# Fitting a nanobody to a pentapeptide repeat protein

The surface this nanobody covered was made mostly of loops, with positively charged arginine and lysine side chains standing among aromatic and other hydrophobic ones. It belongs to a pentapeptide repeat-containing protein from a Chloroflexota bacterium. Every structure and outcome described here was computed, and none was measured.

Target sequence: MNPQHLQAIKMGAAAVDDWRSENPSERLDLSGADLAGMNFTGWNLSRAILDNADLSGACLRGADLSEAWARRTKFVEADLSNCALFRTSLAGADLRDADLSNTNMYRCILRDAVLNDGTNFDGAWAAKVIWPDTNK

Starting nanobody, numbered sequentially like the target: QVKLEESGGGLVQAGGSLRLSCAASGSTLSNFVLGWFRQAPGKEREFVADIEWSDGDPYYADSVKGRFTIYRDNYKNTVYLQMNSLKPEDTAVYYCNAFNTYTEPEYWGQGTQVTVSS

Structure prediction before any mutation:
Amino acid sequence: MNPQHLQAIKMGAAAVDDWRSENPSERLDLSGADLAGMNFTGWNLSRAILDNADLSGACLRGADLSEAWARRTKFVEADLSNCALFRTSLAGADLRDADLSNTNMYRCILRDAVLNDGTNFDGAWAAKVIWPDTNK
Amino acid sequence: QVKLEESGGGLVQAGGSLRLSCAASGSTLSNFVLGWFRQAPGKEREFVADIEWSDGDPYYADSVKGRFTIYRDNYKNTVYLQMNSLKPEDTAVYYCNAFNTYTEPEYWGQGTQVTVSS
């Protein structure tokens, strides 16, 4: 990850929005970051790099994760309800017991994602999603 | 590797029309989504439209729906963006994007400037 970007996260949503307005062509790089249990309700994290990060138990309700890269990211028990997941890569992510209800998942990639019976997709718009394999 | 070459940008008065073209080469496109993003000065890149190469199924951002039409020509390996009823807020550099939904590499064109004067 980029330590300056992690610092903006720790300063809050307004700091992230300010950073985004000043750096409109860059991706927020939080790869490998420990973000477990944090509250990102309604934050704009579009195009963020969250690869290999830990967001277990995080609240991302209503956050914008459109076009983000969250490959091999831990979302165990995370609240992703009402997120924008448009063209988001969740390849290899751990989504056990995560709440993805009422999300926009158009062209979301879940290849090799780990799901269980607790993973909630109720009300998600999941057109053209690449689902994990058919293993049960 | 996919190479994308854009054309068709230019200066147009509000209410006018332009057609952008993006020619793809270097790979078969069967697993690709081709589309357009745009970036105005000082703003973040935003999605405009894309099209599933295999079946021609289009999708549009709300801001352009009803005014823009995306379509492709299988024989020319080209995607087009017909932009009608252009507004000054449509002024941006338009980038062609190709995204392989299975391997996840994406490719970008060089961009073509569209300027809509009032």
């Amino acid at each position: 990850m980029n330590p300056q970007h992690l610092q903006a996260i720790k300063m809050g949503a307004a700091a992230v929005d300010d950073w985004r307005s000043e750096n409109p062509s860059e991706r927020l790089d939080l790869s490998g970051a420990d973000l477990a249990g944090m509250n990102f309700t309604g934050w704009n994290l579009s195009r963020a790099i969250l690869d290999n990060a830990d967001l277990s138990g995080a609240c991302l309700r209503g956050a914008d994760l459109s076009e983000a890269w969250a490959r091999r990211t831990k979302f165990v028990e995370a609240d992703l309800s009402n997120c924008a997941l448009f063209r988001t890569s969740l390849a290899g992510a751990d989504l056990r017991d995560a709440d993805l209800s009422n999300t926009n998942m158009y062209r979301c990639i879940l290849r090799d994602a780990v799901l269980n019976d607790g993973t909630n997709f109720d009300g998600a718009w999941a057109a053209k999603v690449i689902w994990p394999d058919t293993n049960k | 590797q996919v190479k994308l070459e854009e054309s068709g940008g230019g200066l147009v008065q509000a209410g006018g029309s332009l057609r952008l073209s993006c020619a793809a080469s270097g790979s078969t496109l069967s697993n690709f989504v081709l589309g357009w993003f745009r970036q105005a000065p000082g703003k973040e890149r935003e999605f405009v439209a894309d099209i599933e190469w295999s079946d021609g199924d289009p999708y549009y951002a709300d801001s352009v729906k009803g005014r823009f039409t995306i379509y492709r020509d299988n024989y020319k390996n080209t995607v087009y963006l017909q932009m009608n009823s252009l507004k000054p807020e449509d002024t941006a550099v338009y980038y062609c994007n190709a995204f392989n939904t299975y391997t996840e590499p994406e490719y970008w064109g060089q961009g073509t400037q569209v300027t809509v004067s009032s």

In the starting model, the binder's CDR2 loop offered acidic side chains to target R107 and K128, while CDR3 did the same for target R87 and R111. The framework also took part, reaching target R20, R47 and F86. This design was the first lead, and each round made its replacements in the current lead.

Round 1. N31D replaced a CDR1 asparagine that had no lasting contact with the target. The modelled interface was essentially unchanged, and the replacement was dropped. The aspartate found no partner either.

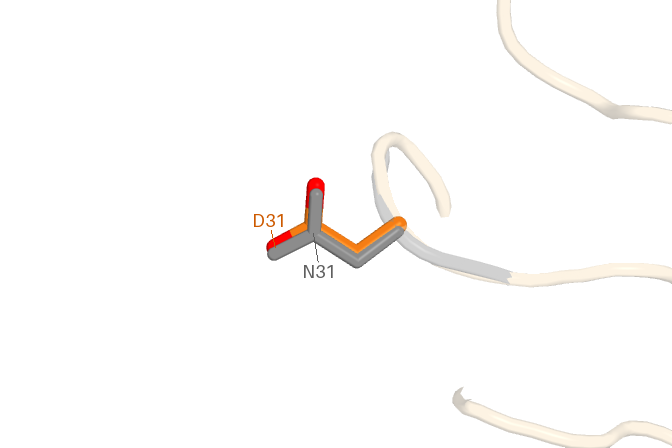
N31D, with the old side chain gray and the new one orange; target residues, blue in other close-ups, are too distant to appear. The close-ups each come from a single predicted structure, whose polar contacts are dashed; the text counts only contacts that most of the models share.

Round 2. T101P changed a CDR3 threonine that only grazed target R111 and I130. The modelled interface improved greatly, making this the current lead. Proline settled against I130, and its ring probably both suited that hydrophobic side chain and steadied the loop.

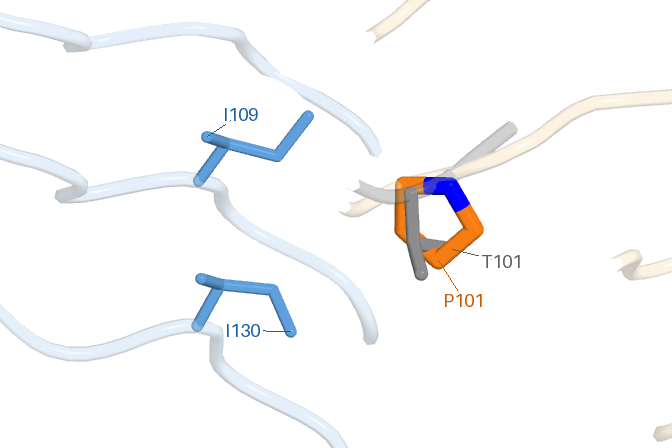
T101P beside target I109 and I130.

Round 3. Y102D/E106L altered two CDR3 residues. The tyrosine had rested on target I130 and made a backbone hydrogen bond to target R111, while the glutamate had formed a salt bridge with target R87. The modelled interface deteriorated sharply, and the pair was discarded. Aspartate kept the backbone bond but lost the packing, and leucine hardly reached R87. Binder D50 also lost its bridge to R87, although binder E52 gained one to target K128. Either replacement could have been responsible.

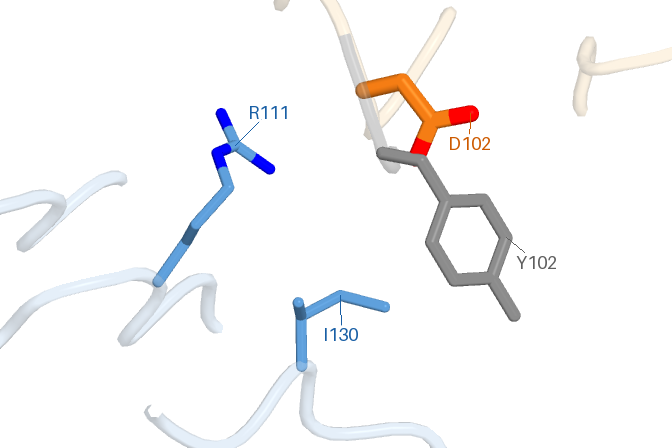
Y102D with target R111 and I130.

Round 4. E52K/Y102K put lysines in place of the CDR2 glutamate paired with target R107 and the tyrosine that met target R111 and I130. A large deterioration of the modelled interface left the lead as it was. The binder could not be placed reliably, so there were no new contacts to read. Repulsion from an already positive surface is a plausible cause.

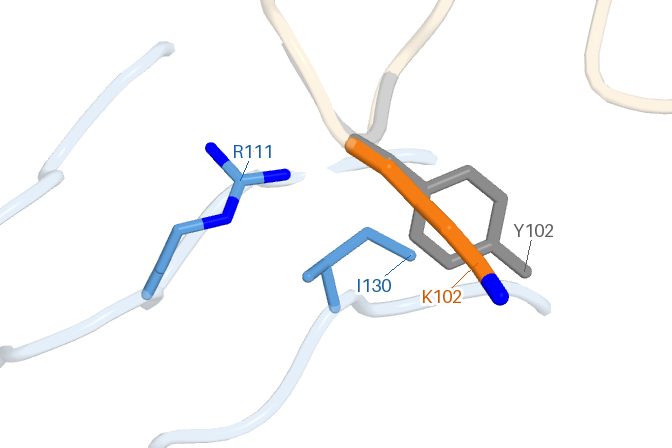
Y102K with target R111 and I130.

Round 5. E104W replaced a CDR3 glutamate that had a salt bridge to target R111, a hydrogen bond to target S89 and contact with target I109. The modelled interface deteriorated, so glutamate stayed. Tryptophan lay against target W69, S89 and I109, and binder D50 lost its bridge to target R87. The added bulk apparently did not make up for the missing polar bonds.

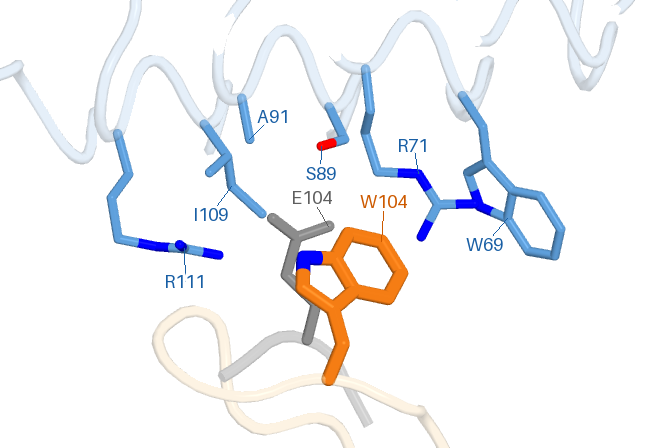
E104W among target W69, R71, S89, A91, I109 and R111.

Round 6. P105A exchanged a CDR3 proline that made no persistent target contact. The modelled interface improved, and A105 joined P101 in the current lead. Alanine did not engage the target either, so its contacts do not explain the gain. It may have let the loop sit more comfortably.

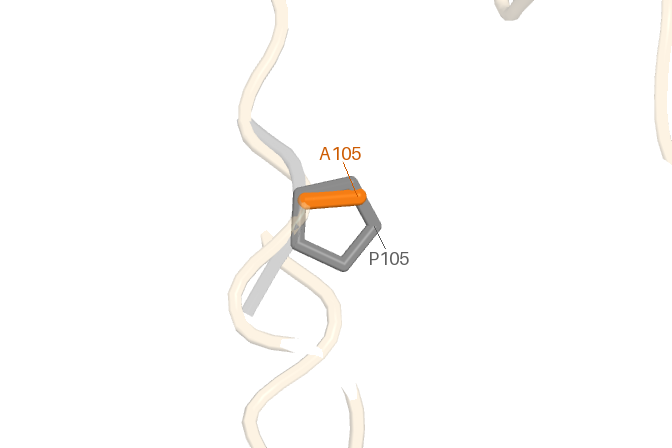
P105A, with no target residue near enough to show.

Round 7. S30I changed a CDR1 serine that had no regular partner on the target. It made little difference to the modelled interface and was not kept. Isoleucine likewise found nothing to rest against.

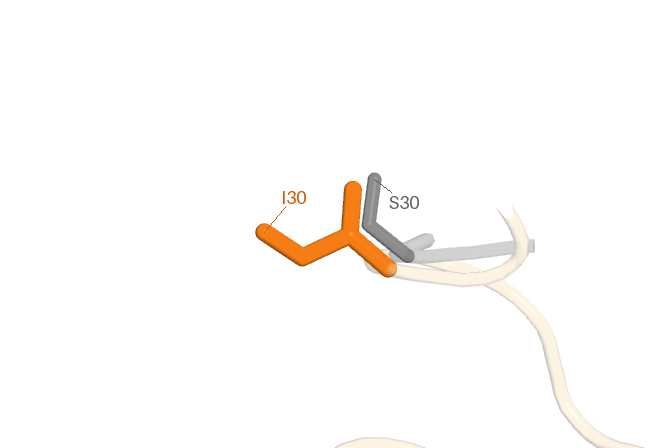
S30I, with no target residue within drawing range.

Round 8. V33I/P101D replaced the CDR1 valine lying against target R107 and the proline on target I130. The modelled interface deteriorated, and neither was retained. Isoleucine still met R107, while aspartate formed a salt bridge with it and touched target I109 and I130. However, binder Y102 came off I130, and binder D50 lost its bridge to target R87. Losing proline's rigidity may have outweighed the new charge pair, though the two replacements were not tested separately.

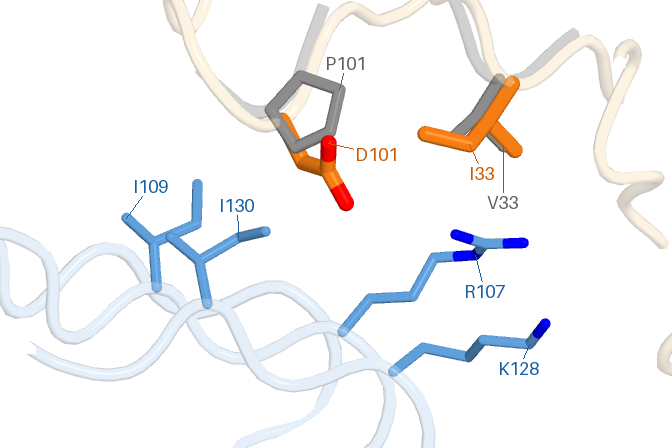
V33I/P101D near target R107, I109, K128 and I130.

Round 9. E106D shortened the CDR3 acid paired with target R87. The modelled interface held roughly level, and the lead kept its glutamate. Aspartate made the same salt bridge, suggesting that either length would serve, although contacts from binder D50 to R87 and from binder Y59 to target F86 lapsed.

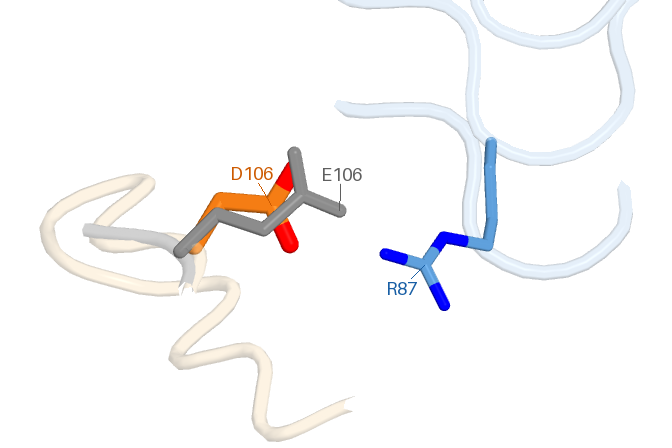
E106D next to target R87.

Round 10. D50M removed a CDR2 aspartate that bridged to target R87 and R107 and hydrogen-bonded to target Y106. The modelled interface came out about the same, so the lead stood. Methionine fitted against all of those residues and target F86, while binder N97 lost its hydrogen bond to R87. Packing seems to have roughly compensated for the polar bonds.

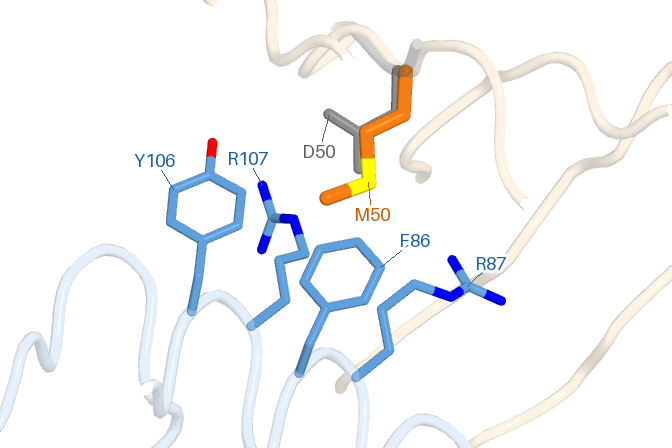
D50M among target F86, R87, Y106 and R107.

Round 11. P101T put threonine back in place of the proline resting on target I130. The modelled interface deteriorated markedly, and proline remained. Threonine made a backbone hydrogen bond to target R111 but gave up the I130 packing. This mirrored round 2 and suggested that the ring still mattered with A105 present.

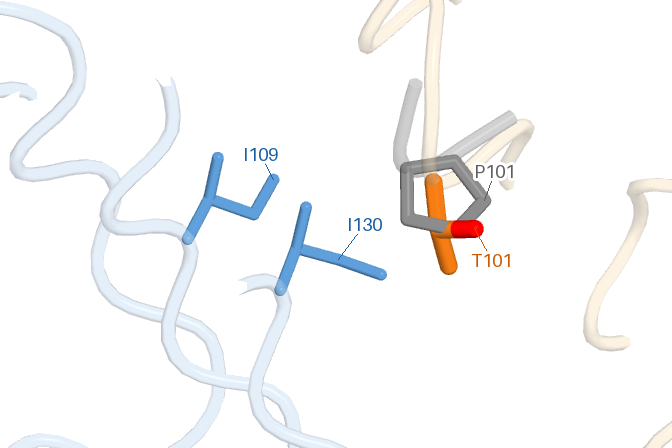
P101T beside target I109 and I130.

Round 12. F99Y added a hydroxyl to the CDR3 phenylalanine touching target R87 and I109. With the modelled interface little changed, it was not adopted. Tyrosine kept only the R87 contact, and binder D50 lost its bridge to that arginine. Neither loss appeared to cost much.

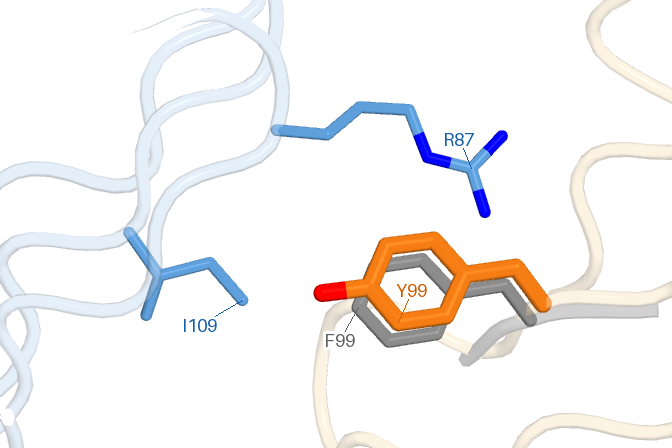
F99Y with target R87 and I109.

Round 13. Y59E replaced a CDR2 tyrosine nestled against the target's aromatic F86, Y106 and W125. The modelled interface neither improved nor deteriorated appreciably, and tyrosine stayed. Glutamate still lay against Y106 and W125. Shifts in the framework may have evened things out: binder F37 reached target F86, and binder E44 gained hydrogen bonds to target N44 and S46, while contacts with target P24 and S25 disappeared.

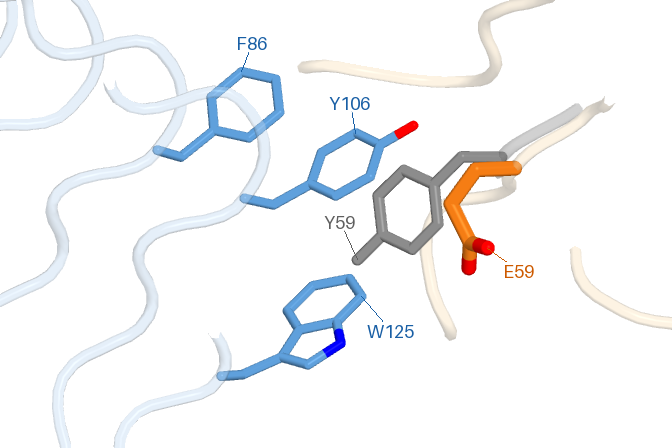
Y59E against target F86, Y106 and W125.

Round 14. E104V replaced the glutamate that by now bridged to both R71 and R111 of the target, besides meeting target S89 and I109. The result was a steep deterioration of the modelled interface, and valine was rejected. It only brushed R71, S89 and I109, and contacts elsewhere with target P24 and S25 were lost. As with tryptophan, the likely problem was a side chain with no charge to offer the arginines.

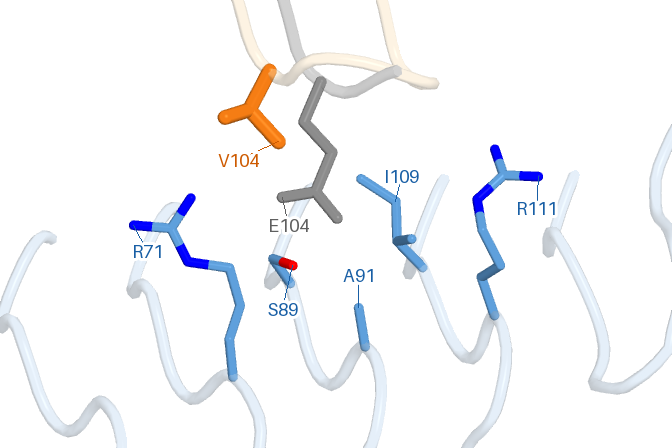
E104V among target R71, S89, A91, I109 and R111.

Round 15. P101V/E104T changed both the proline on target I130 and the glutamate paired with target R71 and R111. The modelled interface deteriorated severely, and the lead was left alone. Valine only skimmed its neighbours, threonine kept just the contact with target I109, and binder E106 ended up near the similarly charged target E67. Earlier rounds suggest that both replacements could have contributed.

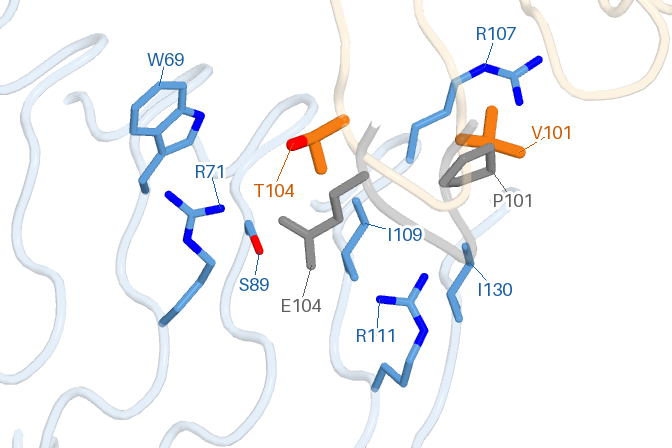
P101V/E104T with surrounding target residues, including R71, S89, I109, R111 and I130.

Round 16. N31D/F99L replaced the unengaged CDR1 asparagine and the phenylalanine lying on target R87 and I109. The modelled interface improved, and both entered the lead. Aspartate now formed a salt bridge with target K136, whereas leucine scarcely met R87. Binder F47, P101 and Y102 gained packing against target R87, I109 and K136 respectively, and binder E106 lost its bridge to R87. The smaller leucine may have let the binder reseat and bring D31 within reach. Still, N31D had been neutral in the starting design and F99L was never tried alone, so the credit belongs to the pair.

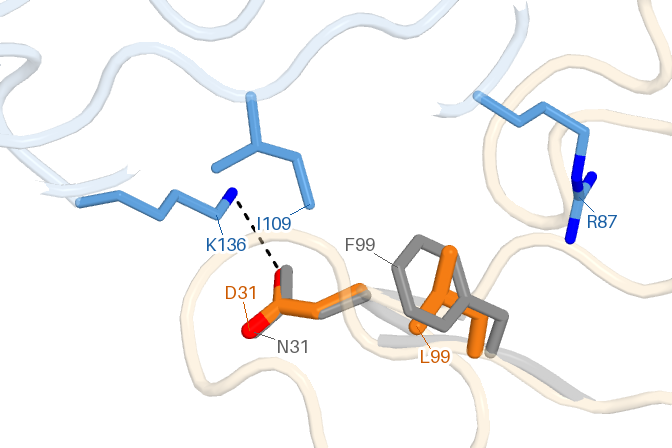
N31D/F99L with target R87, I109 and K136.

The best design overall carried N31D/F99L/T101P/P105A. Its modelled interface was confidently predicted and greatly improved over the start.

Final sequence: QVKLEESGGGLVQAGGSLRLSCAASGSTLSDFVLGWFRQAPGKEREFVADIEWSDGDPYYADSVKGRFTIYRDNYKNTVYLQMNSLKPEDTAVYYCNALNPYTEAEYWGQGTQVTVSS

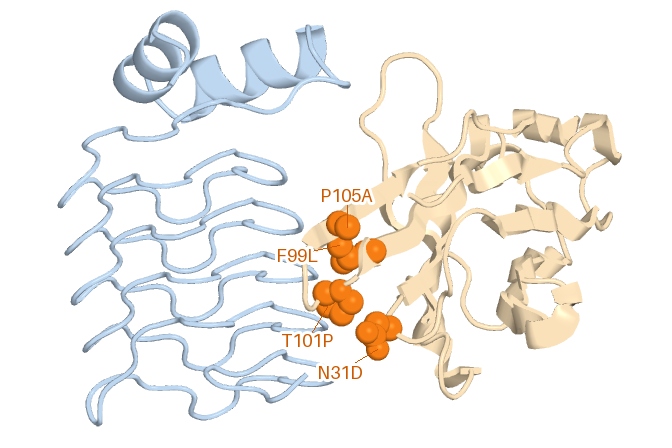
The final complex, with the target pale blue, the binder pale orange and the side chains that differ from the start as orange spheres.

The predictions favored an acidic binder with a CDR3 that fitted closely over target I109 and I130. The clearest preferences were proline at binder position 101, on that hydrophobic patch, and glutamate at 104, engaging target R71, R111 and S89. Alanine was preferred to proline at binder position 105, and D31 with L99 helped as a pair.

Around that core, binder D50, E52 and D57 supplied acids for target R87, R107 and K128, while framework E44 paired with target R20 and R47. Binder F37, F47, Y59 and Y102 provided aromatic packing. There was some latitude, since D50M, Y59E, F99Y and E106D were all tolerated. The predictions argued against giving up P101 or putting an uncharged side chain at 104. They also disfavored E52K/Y102K and Y102D/E106L, each of which removed both the tyrosine and an acid facing a target arginine.